# Fitting a nanobody to a nucleotidyl transferase domain

The starting design is a 116-residue nanobody that sits across a helical face and the neighbouring strands and loops of its target, a polymerase nucleotidyl transferase domain-containing protein from unclassified Elusimicrobiota. All structures and effects on binding described here are computed, and none is measured in a laboratory.

Target sequence: MSKKINRKIKQYLKEINSLLPIKYAYVFGSYMNKHYDPLASDIDIAIFSNTINIKNRHDYTKMCIKSIFKYHLDIQPLLFNTRDLVATGNTFIEQEIKTRGHKIWG

Starting design: EVQLVESGGGLVQAGGSLRLFCAASGFPVSSYIMAWLRQAPGKRREWVALIQRDGISVYADSVKDRFTISRDNAKNTVSLQMNSLKPEDTAIYFCARGISEDKALWGQGTQVTVSS

The two are predicted to dock like this:
């Protein structure tokens, strides 16, 4: 992961954290599987927050998406309640985020 | 070869509507962030609308509630429905894959002119 890109992702997360408290965040997905600039791969970021629930997730997701423009990165934010990180039976979180992902916050 | 081709631009009176289309080839639009941007004469290029891979859409404040971005995965197209057009919406409109200055793929643009 480029030091410049890593720095921009952390700046982005600091901004989001001022609006939505972040417990943990992970970079995951195809970005983690490519070591050269494989044109236009999105940067998938899983954000875990105690604030997120089924009623507010959509609005917070839009907020996170609107914030990406100033960082000039193709960030795809996915928002979860922190309890989802320890919930059994969520194969996506276990495999794609916890096992294959990289923790960048918390 | 990856390519984006915009169409649907034209001359329209204020208060009117116009629908822009972006045909993508060489990649599936469903796999990327897709966006519309615009550039008015003498101005910097500005973002207009964005659709994420999961279909969530966001808009610049200046076009919110008037413009709608949508995606047709079967036709591999992205569209921008523009309603209640104002003279300040006059610009060249560009379809883009991604928003990264270094990595974004752009089309050639389509001119939209809104007369009072």
């Amino acid at each position: 992961m480029s030091k410049k890109i890593n720095r921009k992702i952390k700046q982005y997360l600091k901004e989001i954290n001022s609006l939505l408290p972040i417990k943990y965040a992970y970079v995951f997905g195809s970005y983690m599987n490519k070591h050269y600039d494989p044109l236009a791969s999105d940067i998938d970021i899983a954000i875990f927050s105690n604030t997120i629930n089924i009623k507010n997730r959509h609005d917070y997701t839009k907020m996170c998406i609107k914030s990406i423009f100033k960082y000039h990165l193709d960030i795809q934010p996915l928002l979860f309640n922190t309890r989802d990180l320890v919930a059994t039976g969520n194969t996506f979180i276990e495999q794609e985020i916890k096992t294959r992902g990289h923790k960048i916050w918390g | 070869e990856v390519q984006l081709v915009e169409s649907g631009g034209g001359l329209v009176q204020a208060g009117g509507s116009l629908r822009l289309f972006c045909a993508a080839s060489g990649f599936p639009v469903s796999s990327y962030i897709m966006a519309w941007l615009r550039q008015a004469p003498g101005k910097r290029r500005e973002w207009v609308a964005l659709i994420q891979r999961d279909g969530i859409s966001v808009y610049a404040d200046s076009v919110k509630d008037r413009f709608t971005i949508s995606r047709d995965n079967a036709k591999n197209t992205v569209s921008l429905q523009m309603n209640s057009l104002k003279p300040e919406d006059t610009a060249i409109y560009f379809c883009a894959r991604g928003i990264s200055e270094d990595k974004a793929l752009w089309g050639q643009g389509t001119q939209v002119t809104v007369s009072s």

Numbering runs sequentially along each chain, without an antibody scheme, and residues belong to the binder unless assigned to the target.

Framework Trp47 and CDR2 residues Leu50, Ile56 and Val58 cover the helical face, around target Ile65 and Phe69, while Asp61 forms a salt bridge with target Lys66. Arg53 pairs with target Asp42 and Asp44, and Ile33 in CDR1 rests against target Asp42 and Asp74. In CDR3, Ile99 lies against target Ile68, Phe69 and Leu73. Each variant is compared with the parent sequence, the best design up to that point.

## 1. p.Ile33His/p.Lys103Met

What happens with histidine at position 33 in CDR1 and methionine at 103 in CDR3?

Prediction: The modelled interface deteriorates sharply, and the nanobody cannot be placed reliably. In the parent sequence, Ile33 touches target Asp42 and Asp74, whereas Lys103 has no steady partner. Histidine is therefore the likelier cause, although the pair does not isolate it.

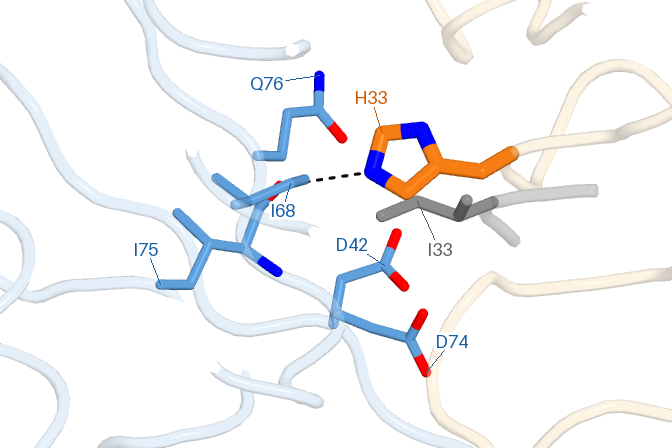
Mutation p.Ile33His near target Asp42, Asp74 and Gln76, with the old side chain gray, the new one orange and target residues blue. Dashes in these pictures mark polar contacts in a single prediction; the text follows the consensus of the predictions, so the two can differ.

## 2. p.Ile33Tyr/p.Ser100Asn

How does tyrosine at 33 fare alongside asparagine at 100?

Prediction: Predicted affinity is far lower, with no dependable binding arrangement. The large ring may crowd the space Ile33 occupies in this parent sequence, or asparagine may disturb the backbone hydrogen bond from position 100 to target Asp74.

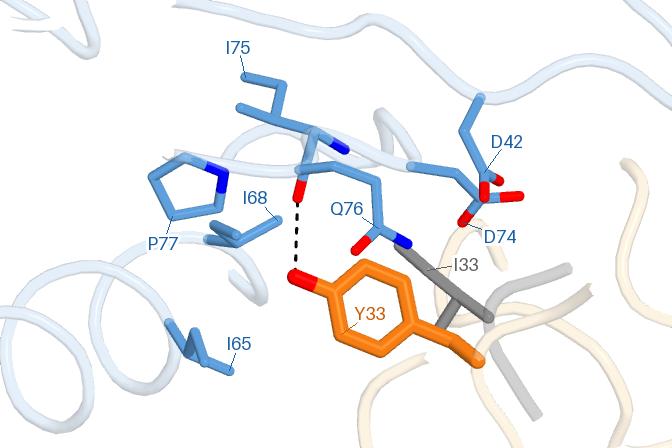
Mutation p.Ile33Tyr among target Asp42, Ile68, Asp74 and Gln76.

## 3. p.Tyr32Phe/p.Gln52Asp

What follows when Tyr32 loses its hydroxyl and Gln52 in CDR2 becomes aspartate?

Prediction: Predicted affinity increases. Tyr32 only brushes the target loop, while Phe32 settles against target Ala40. Asp52 keeps glutamine's packing with target Ile65 and Gln76, but hydrogen-bonds to target Gln76 instead of the target Ile75 backbone. Lys103 also reaches target Pro38. The smaller side chains may allow a closer fit, and both are carried forward.

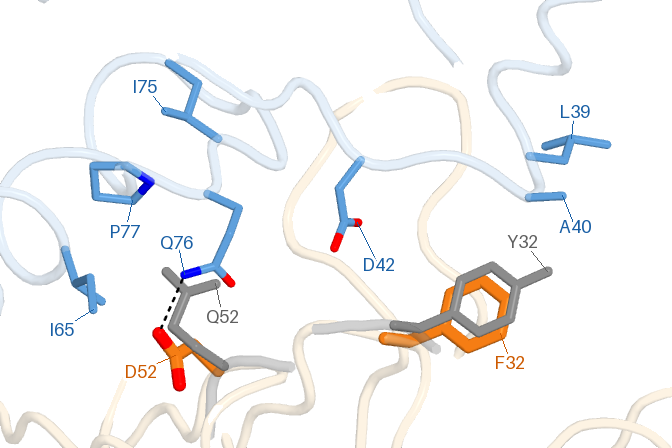
Mutations p.Tyr32Phe/p.Gln52Asp with target Ala40, Ile65, Ile75 and Gln76.

## 4. p.Ile99Val/p.Ser100Arg

How does CDR3 respond to valine at 99 and arginine at 100?

Prediction: Predicted binding is improved. Val99 keeps isoleucine's hydrophobic partners and adds packing and a backbone hydrogen bond with target His72. Where Ser100 hardly engages, Arg100 forms a salt bridge with target Asp74 and hydrogen-bonds to the backbone of target Pro38 and Leu39. A long, positive side chain plausibly suits this acidic site. Lys103 leaves target Pro38, but Leu50 gains target Ile65 and Glu101 hydrogen-bonds to target His72. Both mutations join the parent sequence.

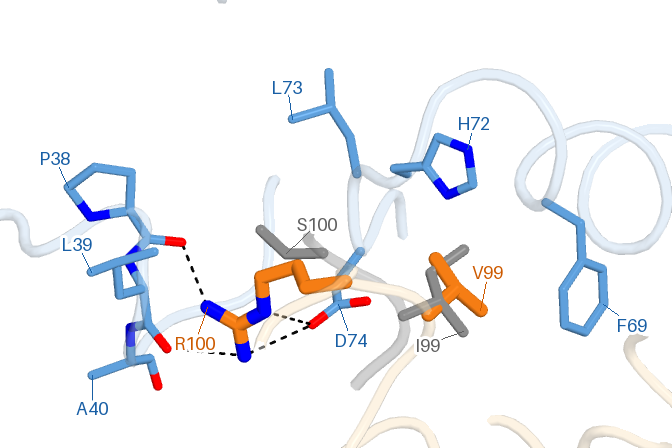
Mutations p.Ile99Val/p.Ser100Arg with target Pro38, Leu39, His72 and Asp74.

## 5. p.Ile33Tyr/p.Asp52Ser

What does tyrosine at 33 do when paired with serine at 52?

Prediction: Predicted binding is essentially unchanged. Tyr33 spreads over target Ile65, Ile68 and Asp74 through Gln76, hydrogen-bonding to the target Ile75 backbone. Meanwhile, positions 52 and 53 lose their hydrogen bonds to target Gln76, so gains and losses may cancel. The small serine may make room that the ring lacks in variant 2, though other positions differ too. The parent sequence stays.

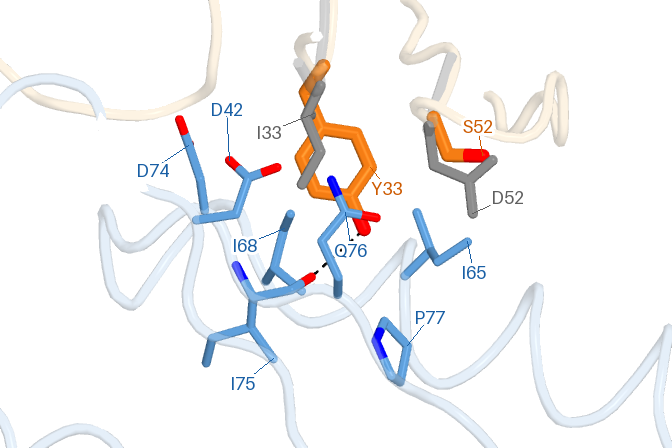
Mutations p.Ile33Tyr/p.Asp52Ser with target Ile65, Ile68, Ile75 and Gln76.

## 6. p.Leu50Ser/p.Gly98Asp

What if Leu50 becomes serine and Gly98 becomes aspartate?

Prediction: Predicted affinity decreases steeply, and no reliable complex emerges. Serine is probably too small and polar to replace leucine against target Ile65, Ile68 and Phe69. Position 98 lies near target Asp74, so an acid there could add repulsion.

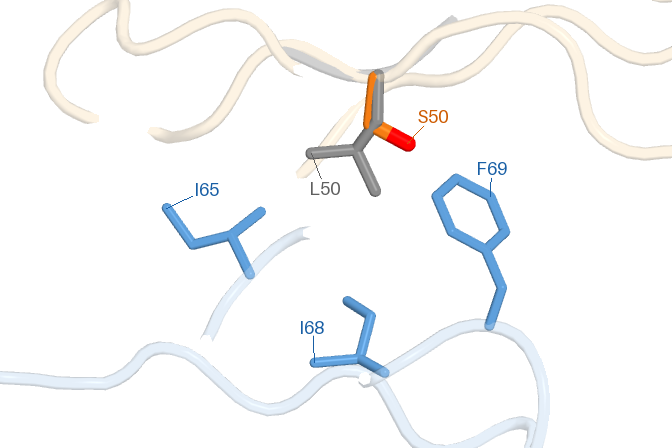
Mutation p.Leu50Ser, laid onto the parent sequence's pose, beside target Ile65, Ile68 and Phe69.

## 7. p.Asp52Ala/p.Val99Ile

Where does alanine at 52, with isoleucine restored at 99, take the design?

Prediction: Predicted affinity is lower. Ala52 still touches target Ile65 but loses the hydrogen bond to target Gln76, which now bonds to Asp54. Ile99 gives up packing with target Phe69 and the backbone bond to target His72, and Arg100 loses its salt bridge. Either mutation could be responsible, and neither is kept.

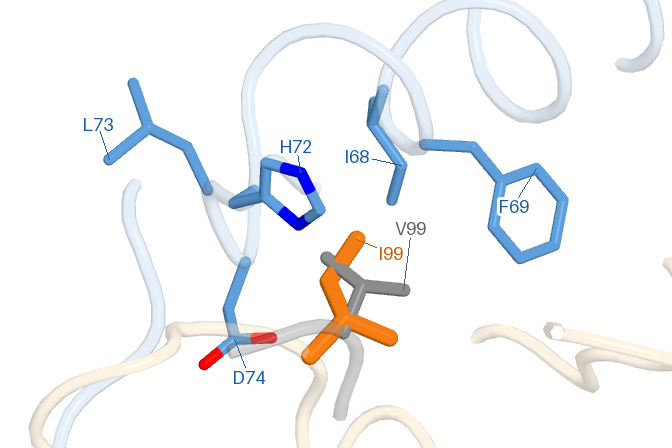
Mutation p.Val99Ile with target Ile68, Phe69, His72 and Leu73.

## 8. p.Ser57Thr/p.Arg100Ser

What comes of threonine at 57 in CDR2 and a return to serine at 100?

Prediction: Predicted binding is greatly reduced. Position 57 only grazes target Lys62 in either form. Ser100 makes a backbone hydrogen bond to target Asp74 but lacks arginine's salt bridge and loop contacts, and Val99 loses target His72 and Leu73. Lys103 picks up bonds to the target loop, apparently without compensating. Removing arginine is the probable cause.

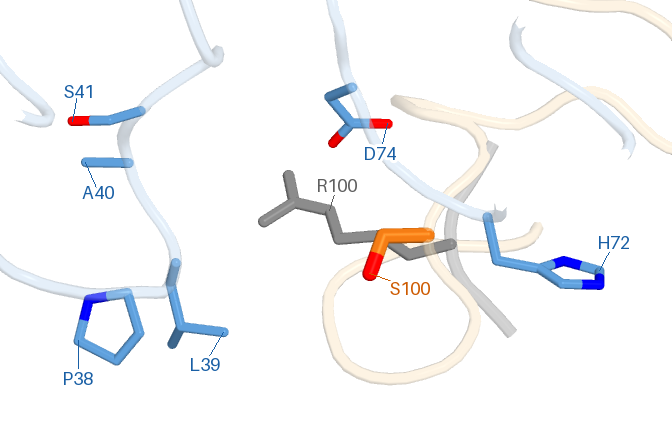
Mutation p.Arg100Ser with target Pro38, Leu39, Ser41 and Asp74.

## 9. p.Phe32Tyr

What is the effect of restoring just the hydroxyl at 32?

Prediction: Predicted affinity is much lower. Tyr32 lies against target Ala40, which Phe32 only skims in the current parent sequence. Elsewhere, Arg100 loses its salt bridge and its hydrogen bond to target Leu39, and Glu101 loses its bond to target His72. This single mutation shows a preference for phenylalanine, perhaps because the hydroxyl indirectly shifts CDR3.

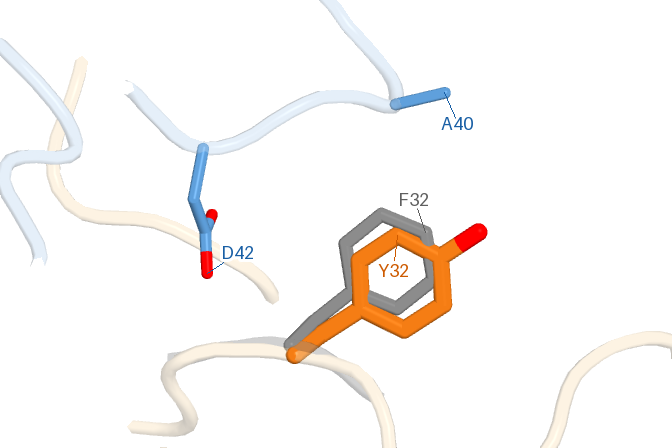
Mutation p.Phe32Tyr beside target Ala40 and Asp42.

## 10. p.Ile33Phe/p.Asp54Leu

How do phenylalanine at 33 and leucine at 54 affect the fit?

Prediction: The modelled interface deteriorates markedly. Phe33 trades target Asp74 for target Ile68, Ile75 and Gln76, and Leu54 leans on target Gln76. However, Leu50 loses target Ile65 and Ile68, and Val99 loses its backbone bond to target His72. The new packing may come at the expense of more useful contacts.

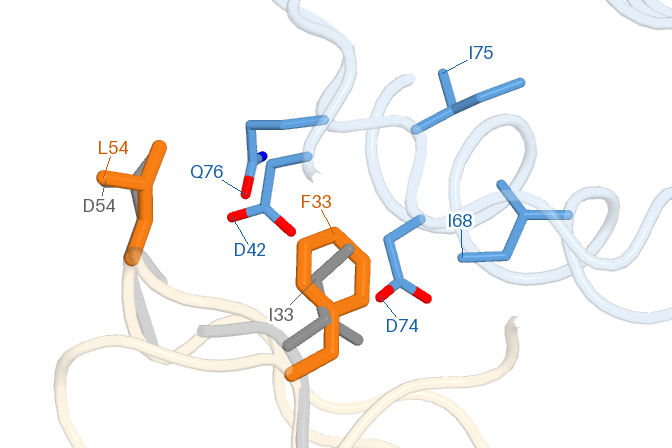
Mutations p.Ile33Phe/p.Asp54Leu with target Asp42, Ile68, Ile75 and Gln76.

## 11. p.Phe32Tyr/p.Val99Ile

What happens when positions 32 and 99 both revert to their starting residues?

Prediction: There is a large decrease in predicted affinity. Tyr32 makes only glancing contact with target Asp42, and Ile99 again loses target Phe69 and the backbone bond to target His72. Trp47 and Leu50 also shed some helix packing. Given variant 9, tyrosine alone might account for the decline.

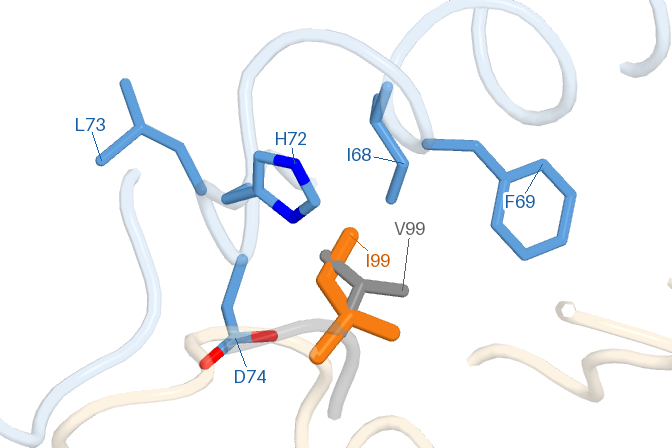
Mutation p.Val99Ile among target Phe69, His72, Leu73 and Asp74.

## 12. p.Leu50Phe/p.Arg100Leu

How does the target receive phenylalanine at 50 and leucine at 100?

Prediction: Predicted binding is severely reduced, leaving the nanobody's placement uncertain. A leucine side chain cannot supply arginine's salt bridge to target Asp74 or its hydrogen bonds. Phenylalanine keeps position 50 hydrophobic but may be too bulky against the target helix.

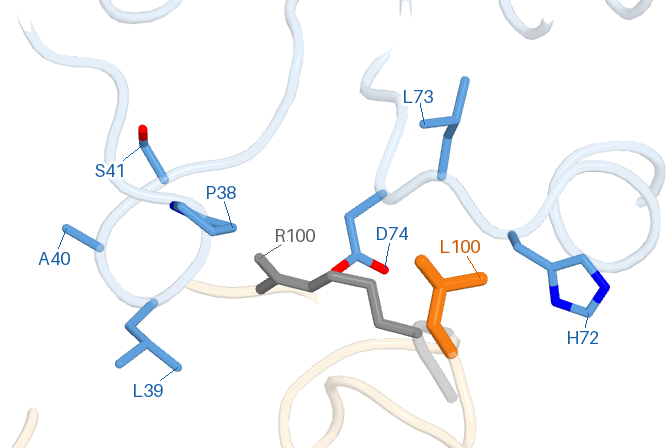
Mutation p.Arg100Leu with target Pro38, Leu39 and Asp74.

## 13. p.Leu50Arg/p.Arg53Glu

What if CDR2 carries arginine at 50 and glutamate at 53?

Prediction: Predicted affinity is far lower, and the complex has no trustworthy geometry. Judging from the parent sequence, Glu53 would face target Asp42 and Asp44, turning salt bridges into repulsion. Arg50 would also push a charge into the hydrophobic patch.

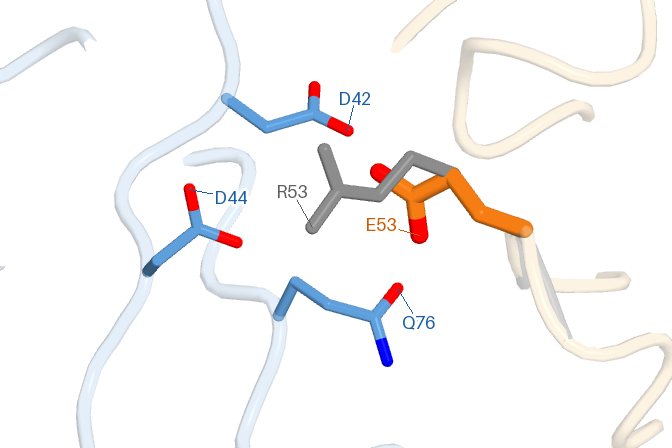
Mutation p.Arg53Glu, laid onto the parent sequence's pose, near target Asp42, Asp44 and Gln76.

## 14. p.Arg100Asp

What does reversing the charge at 100 do on its own?

Prediction: Predicted affinity decreases sharply. Asp100 touches target His72 and makes a backbone hydrogen bond to target Asp74, but the salt bridge and the bonds to target Pro38 and Leu39 disappear. Val99 and Glu101 lose their hydrogen bonds to target His72 as well. This isolates position 100, where both charge and reach probably matter.

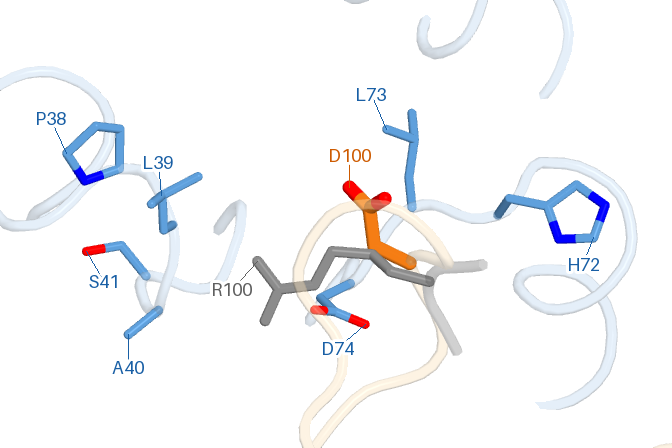
Mutation p.Arg100Asp with target Pro38, Leu39, His72 and Asp74.

## 15. p.Phe32Glu/p.Asp54Ser

What results from adding an acid at 32 while removing one at 54?

Prediction: The modelled interface deteriorates badly. Glu32 brings a negative charge close to target Asp42, Ser54 loses a faint contact with target Gln76, and Val99 loses its backbone bond to target His72. Repulsion at 32 is a reasonable explanation, though it is not tested alone.

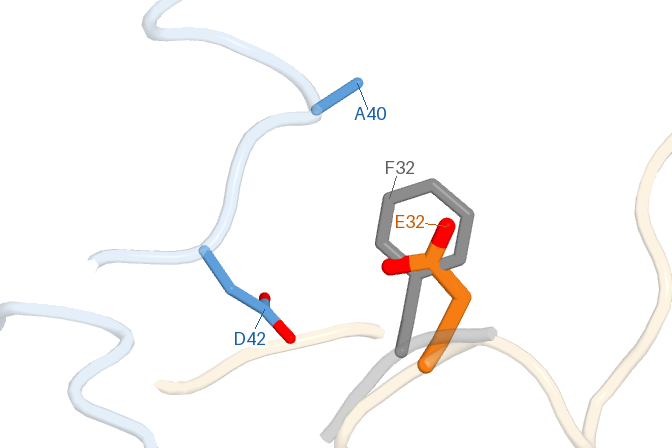
Mutation p.Phe32Glu beside target Ala40 and Asp42.

## 16. p.Ile33Thr/p.Tyr59Phe

How do threonine at 33 and phenylalanine at 59 compare with the parent sequence?

Prediction: Predicted binding is much reduced. Thr33 hydrogen-bonds to target Gln76 but gives up packing with target Asp42 and Asp74. Arg53 loses its own bond to target Gln76, and Leu50 leaves target Ile65. Position 59 scarcely meets target Lys66 either way, which points tentatively to threonine.

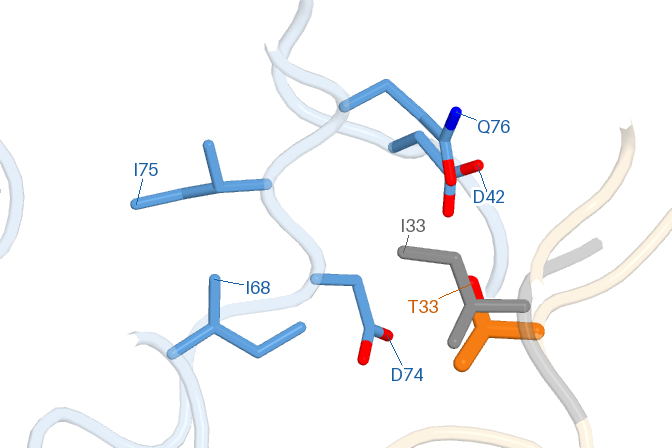
Mutation p.Ile33Thr with target Asp42, Asp74 and Gln76.

## 17. p.Ala104Arg

What happens when Ala104 in CDR3 becomes arginine?

Prediction: Predicted affinity is higher, and the mutation is kept. Ala104 has no steady partner, and Arg104 only brushes target Leu39, so its direct contacts do not explain the gain.

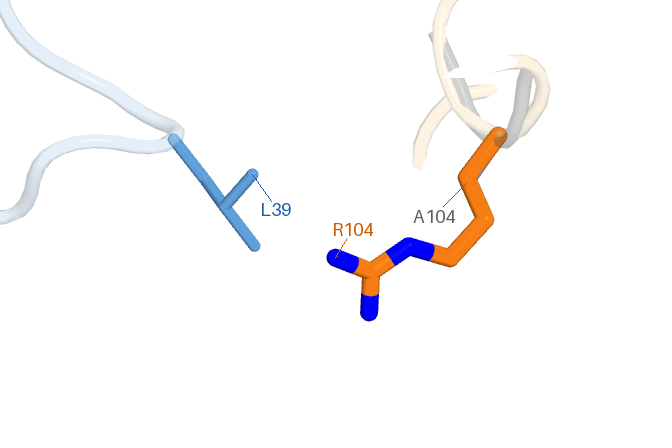
Mutation p.Ala104Arg near target Leu39.

## The resulting design

The best design overall is p.Tyr32Phe/p.Gln52Asp/p.Ile99Val/p.Ser100Arg/p.Ala104Arg. Its predicted binding is greatly improved over the start, and its interface is modelled with confidence. Arg100 now hydrogen-bonds to the backbone of target Pro38 and Ser41, while Arg97 and Leu105 engage target Leu39.

Final sequence: EVQLVESGGGLVQAGGSLRLFCAASGFPVSSFIMAWLRQAPGKRREWVALIDRDGISVYADSVKDRFTISRDNAKNTVSLQMNSLKPEDTAIYFCARGVREDKRLWGQGTQVTVSS

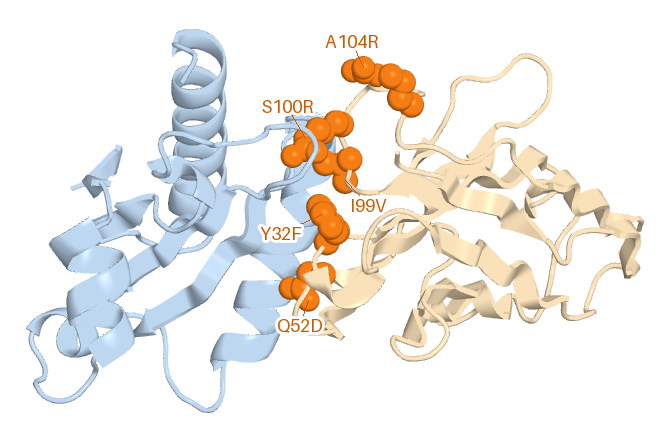
The whole final complex, with the target pale blue, the binder pale orange and side chains that differ from the start as orange spheres.

## What this target wants from a binder

On the helical face, the predictions favor hydrophobic cover of target Ile65, Ile68 and Phe69, supplied by Trp47, Leu50, Ile56, Val58 and Val99, with Asp61 meeting target Lys66. Every replacement of Leu50 fares poorly, although each comes with another mutation.

At the acidic patch, they favor long, positive side chains: Arg53 for target Asp42 and Asp44, and Arg100 for target Asp74 and the nearby loop backbone. They also prefer phenylalanine to tyrosine at 32 and, for unclear reasons, arginine to alanine at 104. Ile33 works well with a short hydrogen-bonding Asp52, while Tyr33 with Ser52 is a comparable alternative.

The predictions argue against removing Arg100, restoring the hydroxyl at 32, or placing acids opposite the target's aspartates. They also favor judging each new contact by what happens around it, since several variants gain one locally while losing others across the interface.